# Fitting an antibody to the UPF0125 protein F4219_06165

An arginine on a target loop is the landmark of this site: in the starting model, the antibody holds it with both backbone hydrogen bonds and a salt bridge. Nearby runs a helix that mixes glutamates with hydrophobic side chains. The target is the UPF0125 protein F4219_06165 from a Gammaproteobacteria bacterium, and the binder is an antibody Fv.

Target sequence: MRVNVVYAVVGQAWEVDLECPTGTRVIEAVELALEENEFKEVELKGEETFAVWNEVVRRSHVLQDGDRLEILRDLVVSPMERRRMYAKLNKPDPD

Starting Fv: VH: QVQLQQSGPELVRPGASVKMSCKASGYNFTLYSMHWVKQRPGQALEWIGMIDTDDDVETLNQKFRGKATLNVDKSSNTAYMQLSSLTSEDSAVYYCARSRALKFYWGQGTTLTVSS VL: DIQMTQSPASLSASVGETVTITCRASENIYNYLTWYQQKQGKSPQLLVYNGNKLAEGVPSRFSGSGSGTQFSLKINSLQPEDFGGYFCQHNLNGPYTFGGGTKLEVK

Co-folded model of the target and the binder:
């Protein structure tokens, strides 16, 4: 099963493709991603929102083949700043 | 400093239940899962399961379904494991471990002795 | 479930020798393998993560290698403090199973 994982903050984003078993949960995929070189600078702060296909999910959510898991950390974000974040990920703002 | 302080040794009779604790400090408790591991003397370690410390959702090794129940109390940064219907096969050291980027940080262990 | 097969189960060696411990996974685990050291009566301590990366504070005489299904832990020039237990764990997904362990004893 292939999953794409993105960690994004204001002005920065990191992305990695993972190979993982069918039935892998979001929290497990996050742990796999954190081991990858692409995520060596990434550290969870406890303010992250987890989303799959623009839908907020719990960390217990089971991923499907081809899913894009987005880990978004945002302390205070204007609508304009949110659009800029999604533009840097080459993805439209879901709102 | 990250610390996982586990509850003290337990001596129990067959058929009873036991609840052991793992108090975390030195990091944000809800960031990472808490894992539980069984070690019998002279045997390989067995992964019991994990709990998402934010969602309260447990994932158990099939071998431990019906034996172990995992819980957390976010207000006290404490994870709990209850073992039910105890037998001599449950006599072991039990570790809690925090996973961070797939690296376990281990507690000191809780020794359980089930004695008739 | 992914099965981890570790060998040897026990190993006798002298200070100054070089030893190798191996783990085999029943399925591809890529590089998601961790090595731990466990002294008698103590909790496990991290040695190597991600197959070949040394944990902070671990001496460079320890090294991990391998990927996929075959992994090794090598200890060059054994020191007295290196005797004890060693085991691997895969970290791909639950259940996060362990190798059977290796007891490294002084000859």
């Amino acid at each position: 099963m292939r999953v794409n994982v993105v960690y994004a903050v204001v002005g920065q984003a990191w992305e990695v493709d993972l190979e993982c078993p069918t039935g892998t949960r979001v929290i497990e995929a996050v742990e796999l991603a954190l081991e990858e070189n692409e995520f060596k600078e990434v550290e969870l702060k406890g303010e992250e929102t987890f989303a799959v296909w623009n839908e907020v999910v719990r960390r217990s959510h089971v991923l499907q083949d081809g899913d894009r898991l987005e880990i978004l950390r945002d302390l205070v974000v204007s609508p304009m700043e949110r659009r800029r974040m999604y533009a840097k990920l080459n993805k439209p703002d879901p709102d | 400093q990250v610390q996982l302080q586990q509850s003290g040794p337990e001596l129990v009779r067959p058929g009873a239940s036991v609840k052991m604790s793992c108090k975390a400090s030195g990091y944000n408790f809800t960031l990472y899962s808490m894992h539980w591991v069984k070690q019998r003397p002279g045997q390989a370690l067995e992964w019991i399961g994990m709990i998402d410390t934010d969602d309260d959702v447990e994932t158990l090794n099939q071998k431990f379904r019906g034996k172990a129940t995992l819980n957390v109390d976010k207000s006290s940064n404490t994870a709990y494991m209850q073992l039910s219907s105890l037998t001599s096969e449950d006599s072991a050291v039990y570790y809690c471990a925090r996973s961070r980027a797939l690296k376990f940080y281990w507690g000191q262990g809780t020794t359980l002795t089930v004695s008739s | 479930d992914i099965q981890m097969t570790q060998s040897p189960a026990s190993l006798s060696a002298s200070v100054g020798e070089t030893v190798t411990i191996t783990c085999r996974a029943s399925e591809n685990i890529y590089n998601y393998l961790t090595w731990y050291q466990q002294k008698q009566g103590k909790s496990p301590q991290l040695l190597v993560y991600n197959g070949n990366k040394l944990a902070e504070g671990v001496p460079s005489r320890f090294s991990g290698s391998g990927s996929g299904t075959q992994f090794s832990l090598k200890i060059n020039s054994l020191q007295p403090e290196d005797f004890g237990g060693y085991f691997c764990q895969h970290n791909l997904n639950g259940p996060y199973t362990f190798g059977g362990g290796t007891k490294l004893e002084v000859k």

Residues are numbered sequentially along each chain, without an antibody numbering scheme, and the landmark is target R59. All structures here are predictions, and every change in binding is computed from them rather than measured. Each trial modifies the best design so far, called the incumbent.

## Trial 1: heavy-chain R100V

Heavy-chain R100, in CDR-H3, forms a salt bridge with target E43. With valine in its place, the variant is expected to be a much weaker binder. No reliable binding geometry emerges, so the lost charge pair is only a plausible cause. The starting design remains the incumbent.

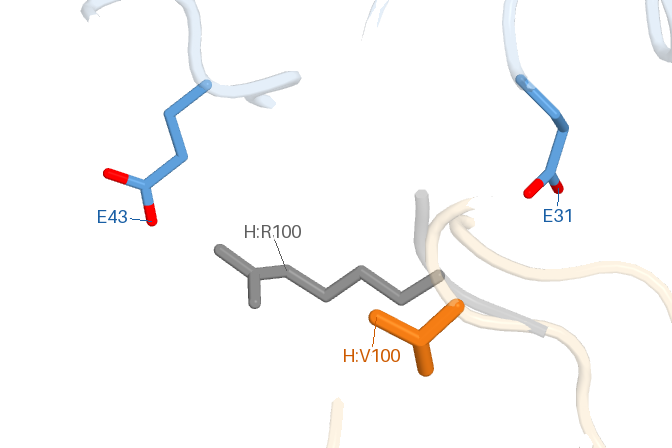
Heavy-chain R100V near target E31 and E43, with the old side chain gray, the new one orange and target residues blue. Only one of the repeated predictions is pictured each time, with dashes for its possible hydrogen bonds; the text follows the consensus of the predictions, so the two can differ.

## Trial 2: heavy-chain D52Y + V57Q + K103H and light-chain L92Y

In CDR-H2, heavy-chain D52 pairs with target R59 and touches I27, while heavy-chain V57 rests on target S60. Heavy-chain K103 pairs with target E35, and light-chain L92 lies against target P21 and L32.

A much weaker binder is expected, and the incumbent stays. The complex cannot be modelled with confidence. Removing charged partners for both the loop and the helix may be responsible, but no replacement can be singled out.

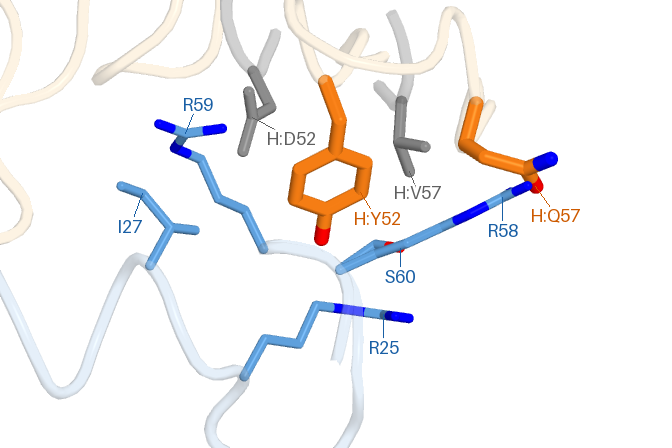
Heavy-chain D52Y + V57Q with target R25, I27, R58, R59 and S60.

## Trial 3: heavy-chain L102F

Heavy-chain L102 sits against E31, L32 and E35 of the target helix, its backbone hydrogen-bonded to E31. The phenylalanine variant is expected to be a weaker binder and is dropped.

The ring contacts target E28 instead. Heavy-chain M50 and light-chain G94 lose their hold on that glutamate, and heavy-chain S99 loses its hydrogen bond to target E31. In these surroundings, the larger side chain seems to disrupt the helix's polar contacts.

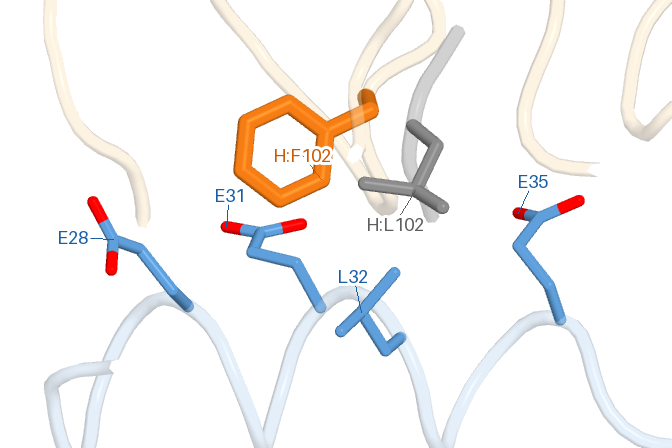
Heavy-chain L102F with target E28, E31, L32 and E35.

## Trial 4: heavy-chain R100V + L102F + K103R and light-chain N91Y

Heavy-chain R100 and K103 pair with target E43 and E35 respectively, and heavy-chain L102 lies on the helix. Light-chain N91, in CDR-L3, only grazes target L32. The combination is expected to be a stronger binder and becomes the incumbent.

The antibody shifts on the target. Heavy-chain F102 now nestles among target P21, T24, E28 and L32, and light-chain Y91 also meets P21. Heavy-chain R103 keeps the bridge to target E35, while heavy-chain V100 makes little contact.

Aromatic rings pack well against proline and leucine, which may favor the new arrangement, although no replacement earns individual credit. R100V and L102F each lost ground alone, so their effects appear to depend on their neighbors.

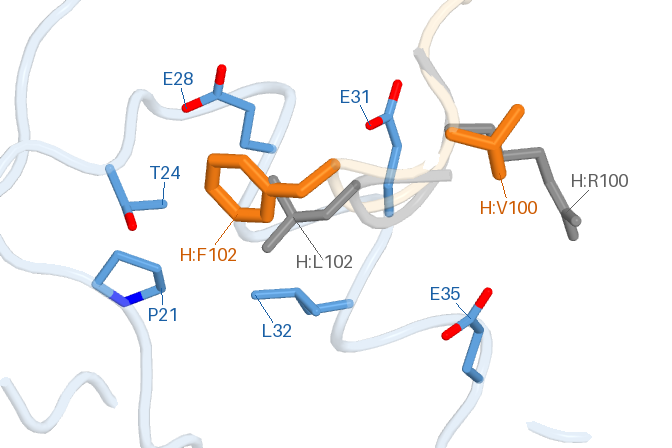
Heavy-chain L102F + R100V with target P21, T24, E28, E31, L32 and E35, the old binder superimposed on the new pose.

## Trial 5: heavy-chain D52Y

Heavy-chain D52 still forms its salt bridge with target R59. Tyrosine here is expected to give a weaker binder, leaving the incumbent in place.

The tyrosine hydrogen-bonds to target R25 and E28 and leans on R25, I27 and S60, while heavy-chain D54 takes up a bridge to target R59. These gains apparently cannot replace a compact negative charge well placed beside the arginine.

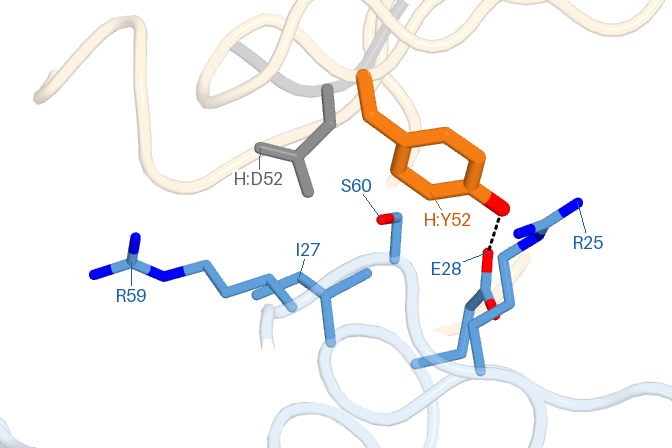
Heavy-chain D52Y with target R25, I27, E28, R59 and S60.

## Trial 6: light-chain G94L

In the incumbent, light-chain G94 of CDR-L3 has no consistent contact with the target. The leucine variant is expected to be a stronger binder, and the replacement is carried forward.

Leucine finds no lasting contact either. Elsewhere, target R25 gains a hydrogen bond from heavy-chain S33 and a salt bridge from heavy-chain D52. The benefit is probably indirect: replacing a flexible glycine may steady the loop or adjust how the antibody's chains meet.

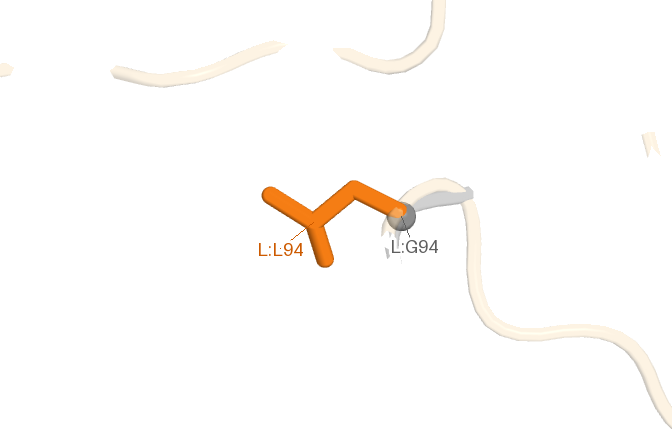
Light-chain G94L, with no target residue near enough to draw.

## Trial 7: heavy-chain S33I

Heavy-chain S33, in CDR-H1, hydrogen-bonds to target R25. With isoleucine, the design is expected to be about as strong a binder, and serine is retained.

Isoleucine contacts target I27 and E28, but target R25 loses both the hydrogen bond and its bridge to heavy-chain D52. New packing seems to balance the polar losses.

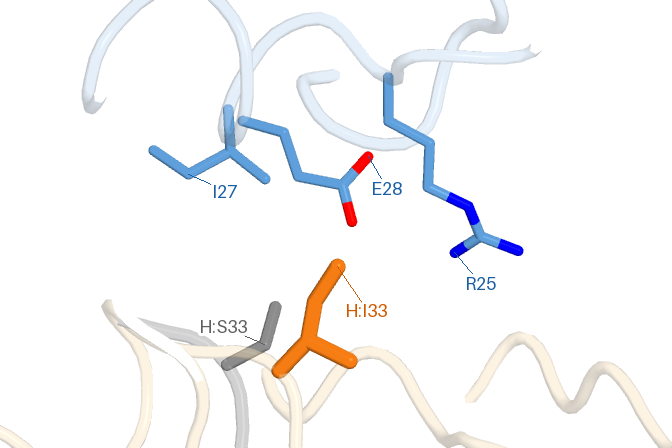
Heavy-chain S33I with target R25, I27 and E28.

## Trial 8: heavy-chain L31V + Y32K + D52E + F102L

Heavy-chain L31 only brushes the target, and heavy-chain Y32 rests on target E31. Heavy-chain D52 pairs with target R25 and R59, while heavy-chain F102 covers target P21, T24, E28 and L32. The variant is expected to be a much weaker binder and is set aside.

The valine reaches target G46 and R59, and the lysine pairs with target E31. However, the longer glutamate keeps target R25 without R59, and the leucine gives up target T24 and L32. These losses may outweigh the new contacts, though their shares cannot be separated.

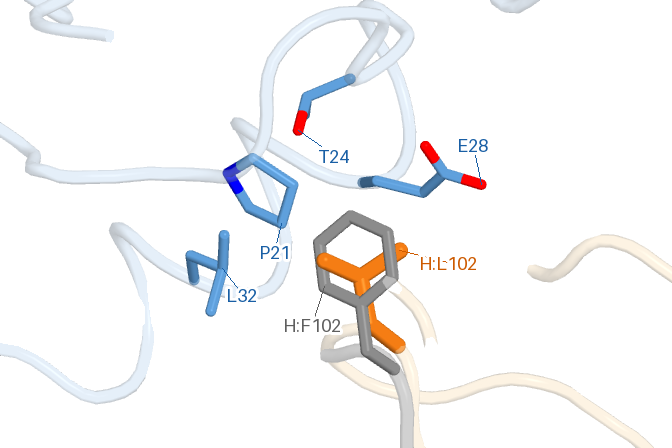
Heavy-chain F102L with target P21, T24, E28 and L32.

## Trial 9: light-chain L92A

Light-chain L92 now makes only glancing contact with target P21 and T22. Trimming it to alanine is expected to yield a stronger binder, which becomes the incumbent. Alanine skims the same residues, so the contacts do not explain the gain.

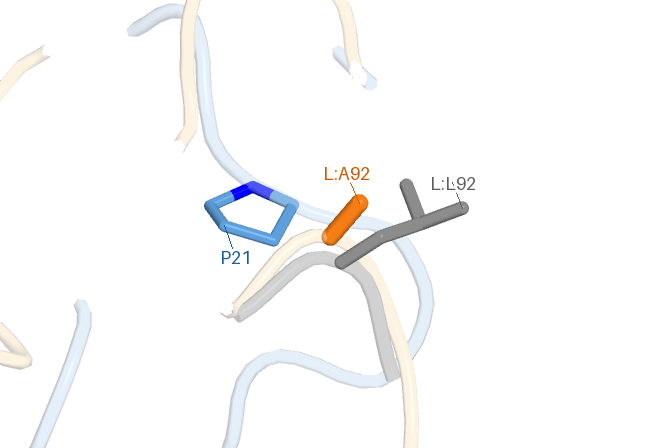
Light-chain L92A beside target P21.

## Trial 10: heavy-chain L31Y

In this incumbent, heavy-chain L31 rests against target L44. The tyrosine variant is expected to be a binder of similar strength and is not adopted.

The ring settles on target G46 instead. Heavy-chain Y32 loses contact with target E31, and heavy-chain D55 loses its backbone hydrogen bond to target R58. This edge of the interface seems able to rearrange at little net cost.

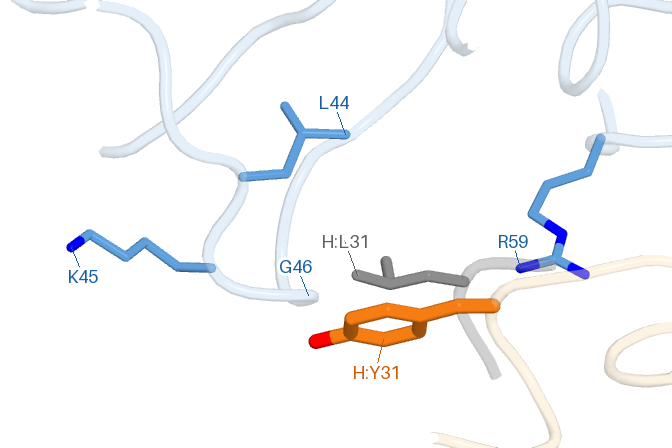
Heavy-chain L31Y with target L44, K45, G46 and R59.

## Trial 11: heavy-chain S33W

Tryptophan replaces heavy-chain S33, the hydrogen-bond partner of target R25. The result is expected to be a weaker binder, so the incumbent stands.

The indole spreads over target R25, I27 and S60, but the hydrogen bond goes. Heavy-chain Y32, D54 and D55 also lose contacts with target E31, R59 and R58 respectively. Since isoleucine is tolerated, excess bulk is a likelier cause than the lost hydrogen bond alone.

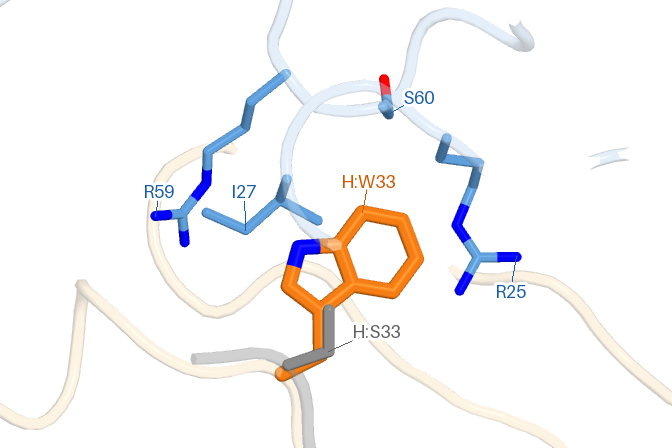
Heavy-chain S33W with target R25, I27, R59 and S60.

## Trial 12: heavy-chain L31I + D52G + A101G and light-chain Y32S

Heavy-chain L31 touches target L44, heavy-chain D52 pairs with target R59, and heavy-chain A101 fits against target E31 and L32. Light-chain Y32 covers target C20 and P21 and hydrogen-bonds to the C20 backbone. This variant is expected to be a much weaker binder and is discarded.

The isoleucine keeps target L44 and adds G46 and R59, but the other replacements strip contacts away. Heavy-chain G52 has no stable partner, heavy-chain G101 retains only its backbone hydrogen bond to target E31, and light-chain S32 hardly reaches target P21. The combined loss of charge and packing probably explains the decline.

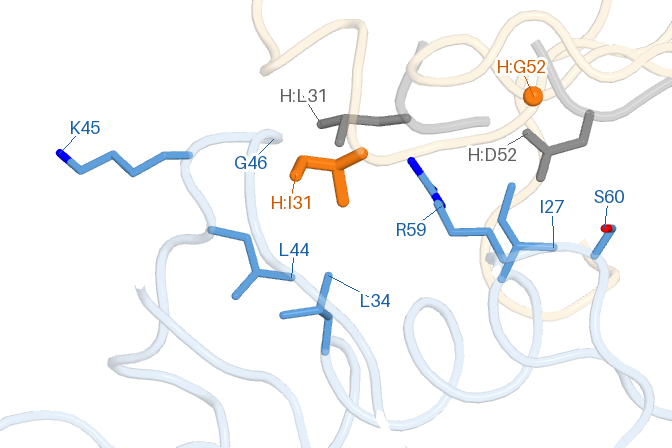
Heavy-chain L31I + D52G with target I27, L34, L44, K45, G46, R59 and S60.

## Trial 13: heavy-chain S33E + D54F + S99D + A101D

Heavy-chain S33 and D54 contact target R25 and R59 respectively. Heavy-chain S99 grazes target E31, while heavy-chain A101 lies against that glutamate and bonds to it through the backbone. A much weaker binder is expected, and the incumbent is unchanged.

The prediction gives no dependable placement for the antibody. Repulsion is a reasonable suspicion, because the new aspartates would face the acidic helix, but the other replacements may contribute.

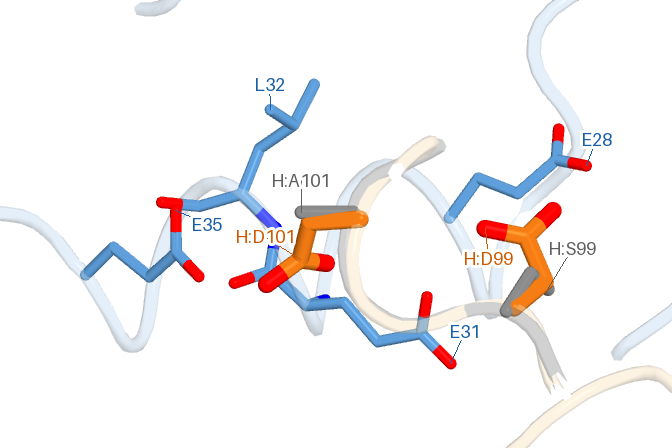
Heavy-chain A101D + S99D with target E28, E31, L32 and E35, the variant superimposed on the earlier design's pose.

## Trial 14: light-chain N93V

Light-chain N93 lies at the rim, just brushing target T22. The valine variant is expected to be a comparable binder, and asparagine stays. Valine makes no persistent contact, which suggests that neither side chain contributes much.

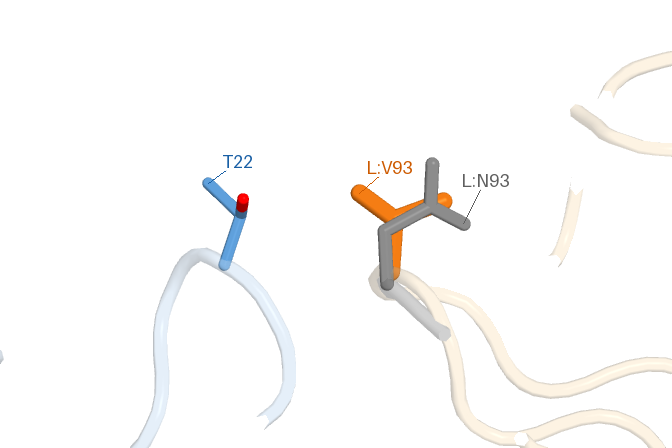
Light-chain N93V beside target T22.

## Trial 15: heavy-chain T30S + L31Y + S33E and light-chain Y91V

The backbone of heavy-chain T30 hydrogen-bonds to target R59. Heavy-chain L31 and S33 meet target L44 and R25 respectively, and light-chain Y91 rests on target P21. Together, the replacements are expected to make a weaker binder and are not kept.

The serine preserves the backbone bond, and the new tyrosine hydrogen-bonds to the backbone of target G46. The glutamate pairs with target R25 but also approaches the like charge of target E28, while the valine scarcely reaches target P21. Repulsion and lost aromatic packing are both possible causes.

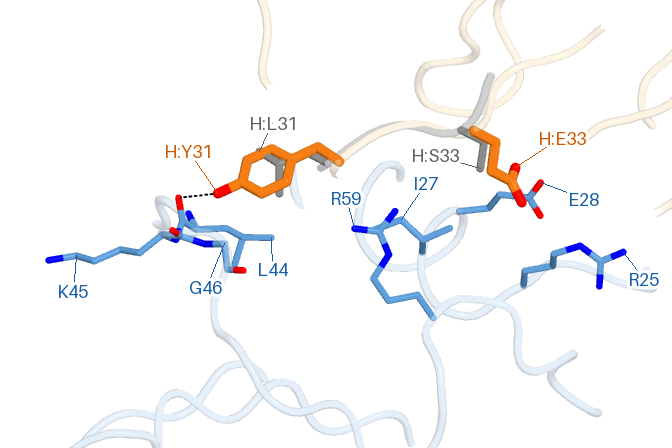
Heavy-chain L31Y + S33E with target R25, I27, E28, L44, K45, G46 and R59.

## The final design

The best design is the incumbent from trial 9, carrying heavy-chain R100V + L102F + K103R and light-chain N91Y + L92A + G94L. It is expected to be a much stronger binder than the starting Fv, and its interface is predicted with confidence.

Final Fv: VH: QVQLQQSGPELVRPGASVKMSCKASGYNFTLYSMHWVKQRPGQALEWIGMIDTDDDVETLNQKFRGKATLNVDKSSNTAYMQLSSLTSEDSAVYYCARSVAFRFYWGQGTTLTVSS VL: DIQMTQSPASLSASVGETVTITCRASENIYNYLTWYQQKQGKSPQLLVYNGNKLAEGVPSRFSGSGSGTQFSLKINSLQPEDFGGYFCQHYANLPYTFGGGTKLEVK

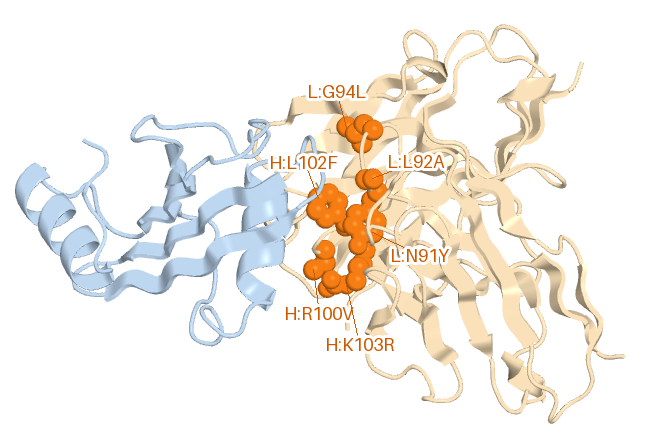
The whole final complex, with the target pale blue, the binder pale orange and side chains that differ from the start as orange spheres.

## What this target wants

At the basic loop, the predictions favor aspartate at heavy-chain position 52, paired with target R59 and supported by heavy-chain T30, D54 and D55. Every variant lacking this aspartate fares worse, although only tyrosine is tested alone.

Around target P21, they favor aromatic rings at heavy-chain F102 and light-chain Y32 and Y91, with the phenylalanine succeeding only alongside its companion replacements. Along the acidic helix, the preferred design sets small, neutral heavy-chain A101 against target E31 and positive heavy-chain R103 against target E35.

The predictions also prefer light-chain A92 and L94, despite little or no direct contact, and tolerate some change at heavy-chain 31 and light-chain 93. Heavy-chain 33 accepts serine or isoleucine, but tryptophan is best avoided. Less certainly, the combined trials argue against shrinking the rings around target P21 or placing acidic side chains beside target E28 and E31.